The target was plastocyanin from Hyphomicrobiales, a member of a family of small copper-binding electron carriers. The site combined loops bearing hydrophobic side chains with neighbouring strands bearing charged ones.

Target sequence: MSVLPRLCLAAGLSLMGTAASAATIEVTIEQLTFKPAVVTARPGDTILWRNKDVMDHTATSKGNFDVVIPSGKSGSTVVKNSGSFDYDCRYHPNMKGRIEVGR

Starting design, an 85-residue minibinder: SFEAEMAEAAKESPELRKLAKQYGAYMRQIDRQAEAELRALEAGEEAALGQAPMSPEEVRRQKREGKRQIEREFRRILRRILRRQ

Co-folded model of the target and the binder:
């Protein structure tokens, strides 16, 4: 009795050598709110806040970053370390956000 | 009061009417955010995003500060528009 041929589906695992390019992650500020409130990033990525409100805002994480974003303008920072970074606006502390920086 | 000043300005042009609507929207948003925080504190829930909660007194203080900041910005904008005339 001949052995039944097994169809081996070789799931080709591509080599994990794909070079990741730094990304820009946009956060819109509108109606006293960071949109989205939580973003994910990798070390080397840029967080870009776009302020659509009529007043100035900040994105401030004490000891980590303090970005001033004038009304109708943008501000940015480069995230360098992995971790979870809570931030708010210094002028409106109820405006809360978080950046989760993966490995 | 500035609210009365904005209401009067709204009669002058569509631009000023839009400004008055924006002012009202920001004031209502500040109220909603403060009310939501105070409700979470009364229920013993964590603050938004799991961060440490503010005291009721701090929530009320920041509400007042936020409203003063909005008024200052809108006074500046209004003055700028009126100077163009």
């Amino acid at each position: 009795m001949s052995v039944l041929p097994r169809l081996c589906l070789a799931a080709g695992l591509s080599l994990m050598g794909t070079a990741a390019s730094a990304a820009t992650i946009e956060v819109t500020i509108e109606q006293l709110t960071f949109k989205p409130a939580v973003v994910t990033a990798r070390p080397g990525d840029t967080i870009l806040w776009r302020n659509k409100d009529v007043m100035d805002h900040t994105a401030t994480s004490k000891g980590n970053f303090d970005v001033v974003i004038p009304s109708g303008k943008s501000g940015s920072t480069v995230v360098k370390n992995s971790g979870s970074f809570d931030y708010d606006c210094r002028y409106h502390p109820n405006m809360k956000g978080r950046i989760e920086v993966g490995r | 009061s500035f609210e009365a000043e904005m209401a009067e300005a709204a009669k002058e042009s569509p631009e000023l009417r839009k400004l008055a609507k924006q002012y009202g929207a920001y004031m209502r948003q500040i109220d909603r955010q403060a009310e939501a925080e105070l409700r979470a504190l009364e229920a013993g829930e964590e603050a938004a995003l799991g961060q440490a909660p503010m005291s009721p007194e701090e929530v009320r203080r920041q509400k007042r500060e936020g409203k003063r900041q909005i008024e200052r910005e809108f006074r500046r904008i209004l003055r700028r528009i009126l100077r163009r005339q």

All structures and outcomes here were computed rather than measured, so they are plausible predictions that remain untested.

At the start, binder helices 2 and 3 lay against target L32, V54, M55 and P93, while the loop between them reached target D86 and K96 to R98. Each mutant was made from, and compared with, the best design so far, called the working design.

A48I, in the binder loop, ranked level with the starting design. Alanine had only grazed target K96, and the larger isoleucine found no lasting contact.

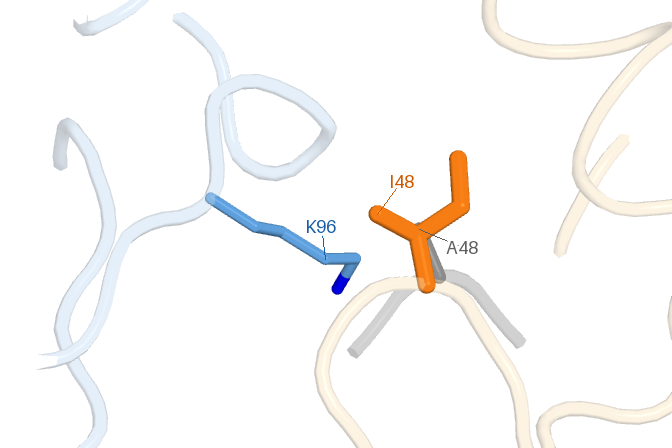
A48I beside target K96, with the old side chain in gray, the new one in orange and the target in blue. In every panel, a dashed line is a polar contact in that particular model; the discussion ignores those that don't recur across predictions.

I70V, in helix 3, scored about the same as the working design. Both side chains rested on target M55, suggesting that isoleucine's extra carbon was dispensable. Binder Q51 gained a hydrogen bond to the backbone of target G97, without evident benefit.

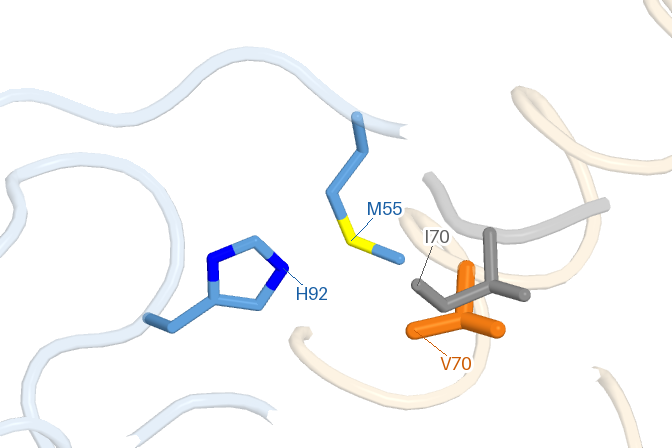
I70V with target M55 and H92.

L49F left the ranking essentially unchanged. In the loop, leucine had lain against target K96 and G97, with a backbone hydrogen bond to R98. Phenylalanine instead touched target A37, V38, K96 and R98, apparently an even trade.

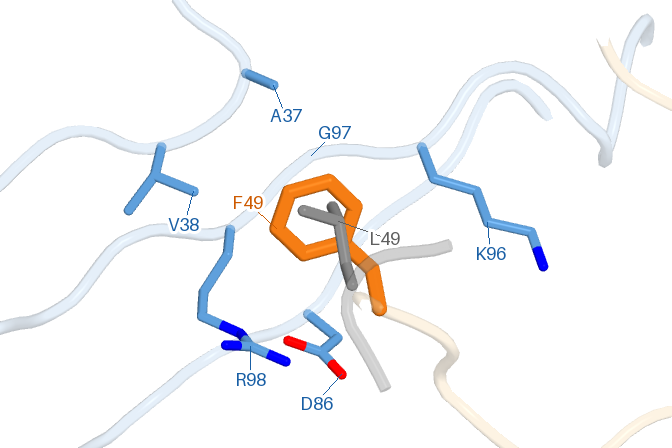
L49F among target A37, V38, D86 and K96 to R98.

A48Q was neither superior nor inferior by the score. Glutamine, like alanine, only brushed target K96, so this position seemed peripheral.

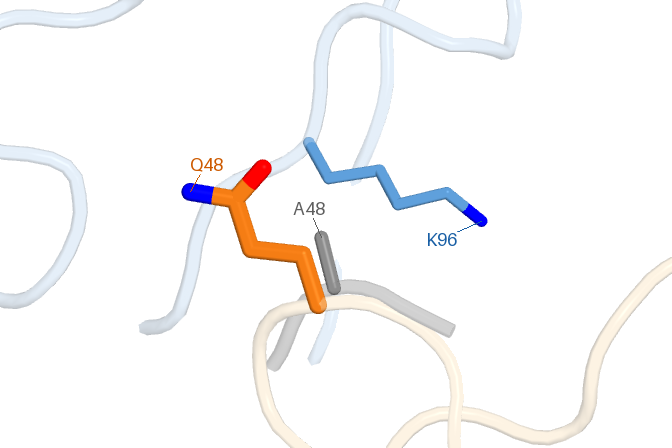
A48Q beside target K96.

L49A was expected to reduce affinity. Alanine gave up leucine's contacts with target K96 to R98 and scarcely reached D86. Since phenylalanine had been tolerated, the position probably needed enough bulk to cover the nonpolar parts of that strand.

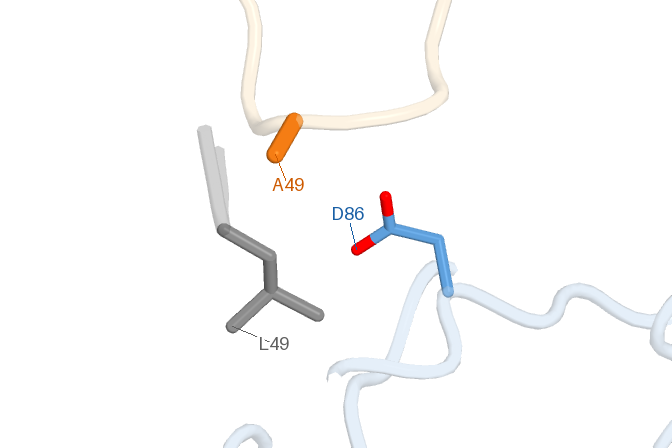
L49A near target D86, with the old binder laid onto the new pose.

E37N, in helix 2, ranked lower. Neither residue contacted the target steadily, yet binder Y26, Q29 and Q33 lost their hydrogen bonds to the target backbone. The effect seemed indirect, and the contacts did not reveal its cause.

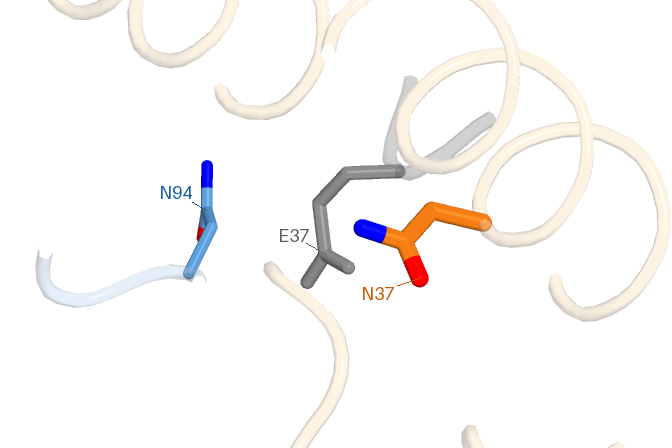
E37N with target N94.

A25M+Y26W+I77A scored far below the working design, and the binder could no longer be placed reliably. Binder Y26 had nestled among target Q31, L32, D53, V54 and M55, hydrogen bonding to D53 and the V54 backbone. Binder I77 had touched target V54, while A25 had skimmed target Q31. Tryptophan is bulkier than tyrosine and lacks its hydroxyl, making it a plausible culprit, but the three replacements were not separated.

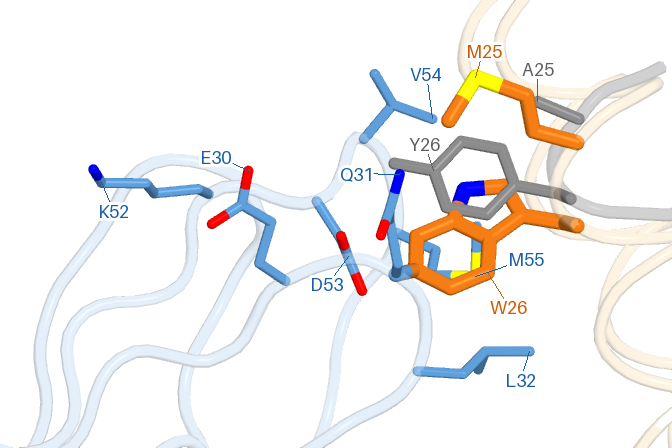
Y26W and A25M near target Q31, L32, D53, V54 and M55.

Q22N+E37K+Q51V ranked far worse, again without a dependable binding pose. Binder Q51 had rested on target D86 and K96, whereas Q22 had hardly reached target V54 and E37 had no stable partner. A short, branched valine might have fitted the loop poorly, or the charge reversal might have disturbed helix 2, but neither cause was isolated.

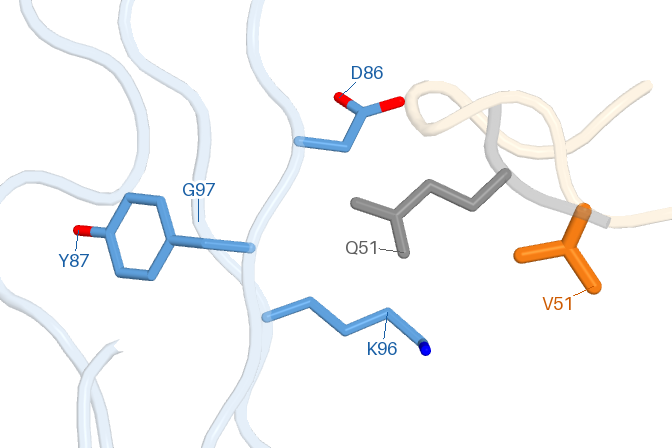
Q51V with target D86, Y87, K96 and G97.

Q62K, in helix 3, scored on a par with the working design. Lysine preserved glutamine's contact with target P93, presumably through its hydrocarbon stem. Elsewhere, small gains at binder Q33 and Q51 accompanied a lost hydrogen bond at Q29.

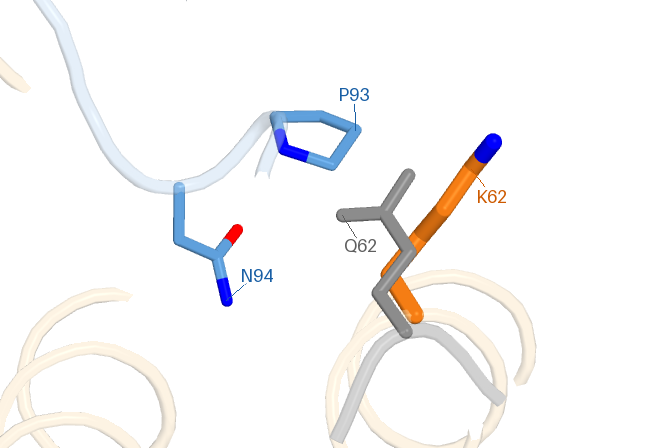
Q62K beside target P93 and N94.

Y26Q+Q62R+F74A was inferior by the score. Glutamine at binder position 26 still hydrogen bonded to target D53 and touched L32 and M55, but no longer reached Q31 or V54. Alanine at 74 also let go of target V54, and the pose shifted. Binder R62 added a salt bridge to target D88 and a hydrogen bond to the C89 backbone. These polar gains apparently failed to offset the loss of two aromatic rings, although the individual contributions were unresolved.

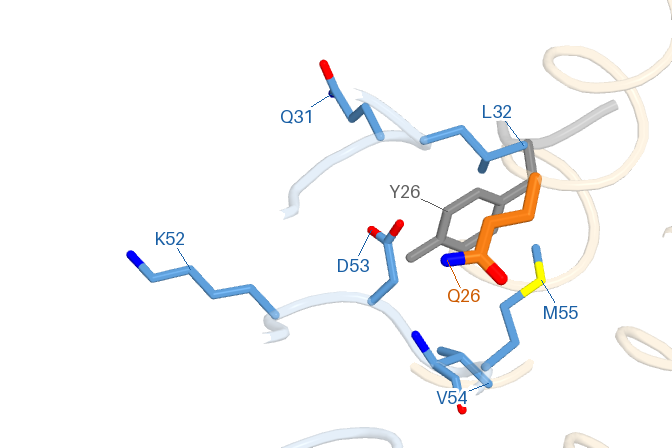
Y26Q among target Q31, L32, D53, V54 and M55.

Q51F was expected to enhance affinity and replaced the starting sequence as the working design. Phenylalanine kept glutamine's contacts with target D86 and K96 and extended to G97 and R98. Nearby, binder L49 reached target A37, and the binder G50 backbone hydrogen bonded to target R98. A flat ring can lie over glycine and the long stems of lysine and arginine, which may explain why it suited this charged surface.

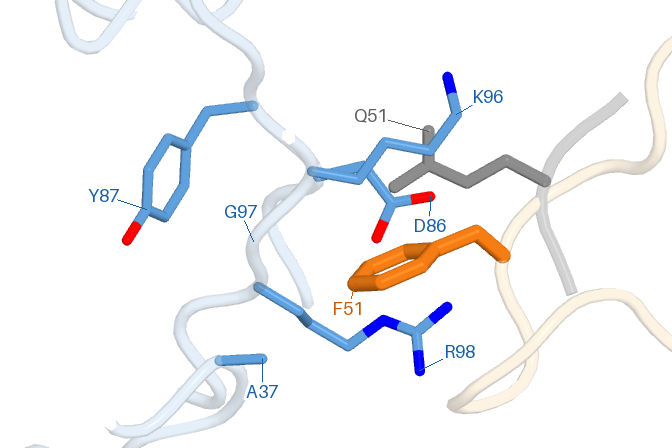
Q51F with target A37, D86, Y87 and K96 to R98.

F74T, made with F51 in place, ranked far lower. Phenylalanine had packed against target V54, while the small, polar threonine made no persistent contact. Binder Q29, L49 and G50 also lost interactions. The ring probably both covered the valine and helped to seat helix 3.

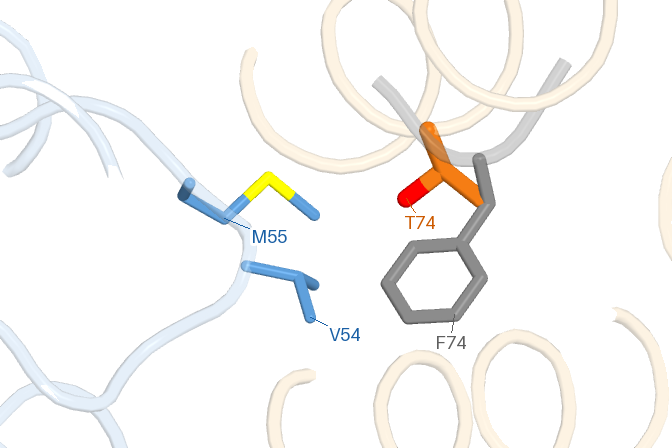
F74T near target V54 and M55.

I30V, in helix 2, scored below the working design. Isoleucine had pressed against target L32, which valine only just reached, and binder G50 lost its hydrogen bond to target R98. The same shortening had been harmless at position 70, but here the extra carbon seemed necessary to close the gap.

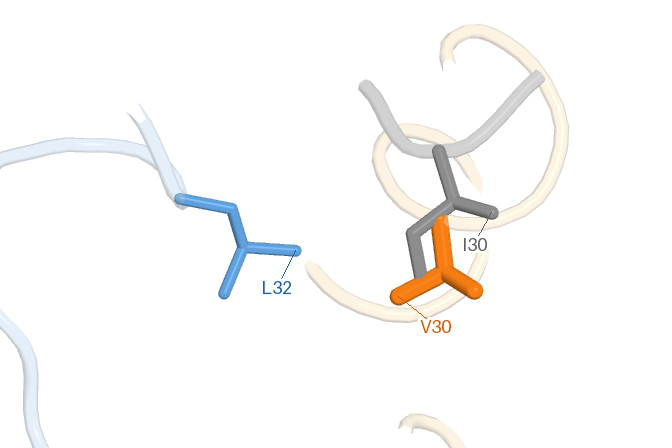
I30V beside target L32.

E12R+A47P+A48P made no appreciable difference to the rank and was not kept. Position 12 in helix 1 and the two loop positions lacked steady target contacts both before and after, consistent with their tolerance of such different chemistry.

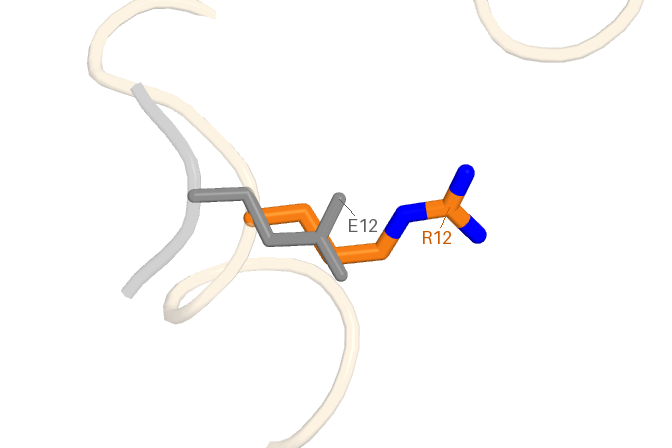
E12R, with no target residue close enough to be drawn.

M6L+K63Q+G66I scored far above the working design, and all three replacements were carried forward with Q51F. In helix 3, glycine had offered no side chain, whereas I66 packed against target P93 and N94. Binder Q33 gained a hydrogen bond to target N94, and the binder loop rearranged its contacts. Positions 6 and 63 had no lasting target contact in either form. Filling the space beside the proline with a hydrophobic group was a likely explanation, but G66I was never tested alone.

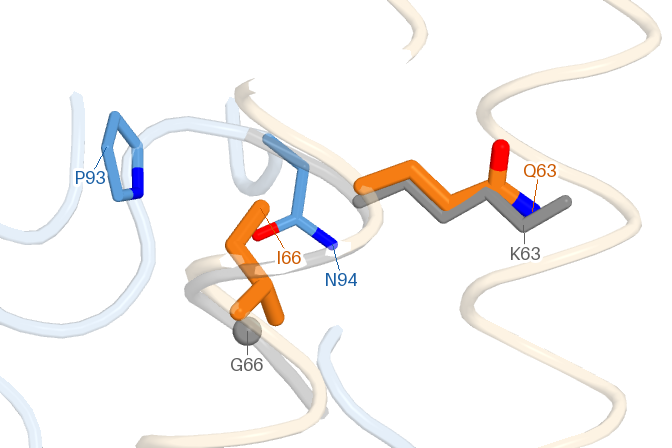
G66I and K63Q with target P93 and N94.

Q62K, repeated in this new background, was expected to reduce affinity greatly. Lysine now lost the contact with target P93 and merely grazed Y91. The pose shifted, and binder Y26 and Q33 lost hydrogen bonds to target V54 and N94, respectively. Perhaps I66, one helical turn away, left less room for lysine at the proline. A replacement that was neutral in one background thus did not stay neutral in another.

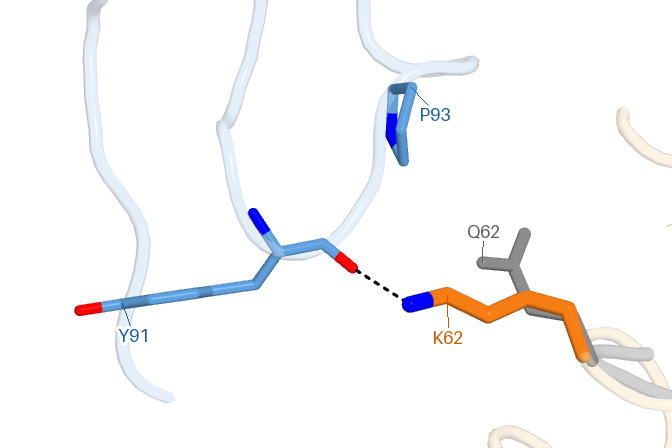
Q62K near target Y91 and P93, with the old binder laid onto the new pose.

Q29Y, in helix 2, was far inferior by the score. Tyrosine kept the hydrogen bond that glutamine by then made to target T33 and added contact with Q31. However, binder Y26 lost its bond to the target V54 backbone, and binder Q33 lost those to target L32 and N94. The ring probably gained its own contact at its neighbours' expense.

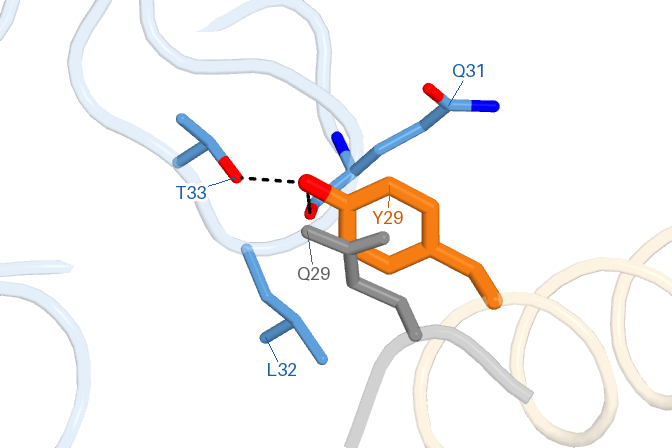
Q29Y with target Q31, L32 and T33.

The best design overall was M6L+Q51F+K63Q+G66I, which ranked far higher than the start and had a confidently predicted interface.

Final sequence: SFEAELAEAAKESPELRKLAKQYGAYMRQIDRQAEAELRALEAGEEAALGFAPMSPEEVRRQQREIKRQIEREFRRILRRILRRQ

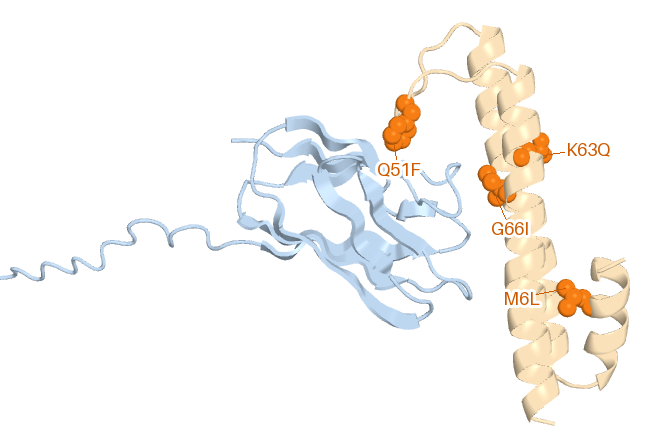
The final complex, with the target in pale blue, the binder in pale orange and the side chains that differ from the start as orange spheres.

Against this target, the predictions favored hydrophobic coverage of the loops, edged by hydrogen bonds. Binder Y26 spanned target L32, V54 and M55 while bonding to D53. Isoleucine at 30 suited target L32, phenylalanine at 74 joined I77 on target V54, and I66 joined Q62 on target P93. Binder Q29, Q33 and E73 supplied hydrogen bonds to target T33, N94 and H92, respectively. Over the strands around target K96, the predictions preferred an aromatic ring at binder position 51 and a bulky nonpolar residue at 49, while position 48 was permissive.

They disfavored shrinking binder positions 30, 49 or 74, placing tyrosine at 29, and putting lysine at 62 in the final background. Every mutant that altered Y26 or E37 also ranked lower, although Y26 was never changed alone and E37 made no steady contact with the target.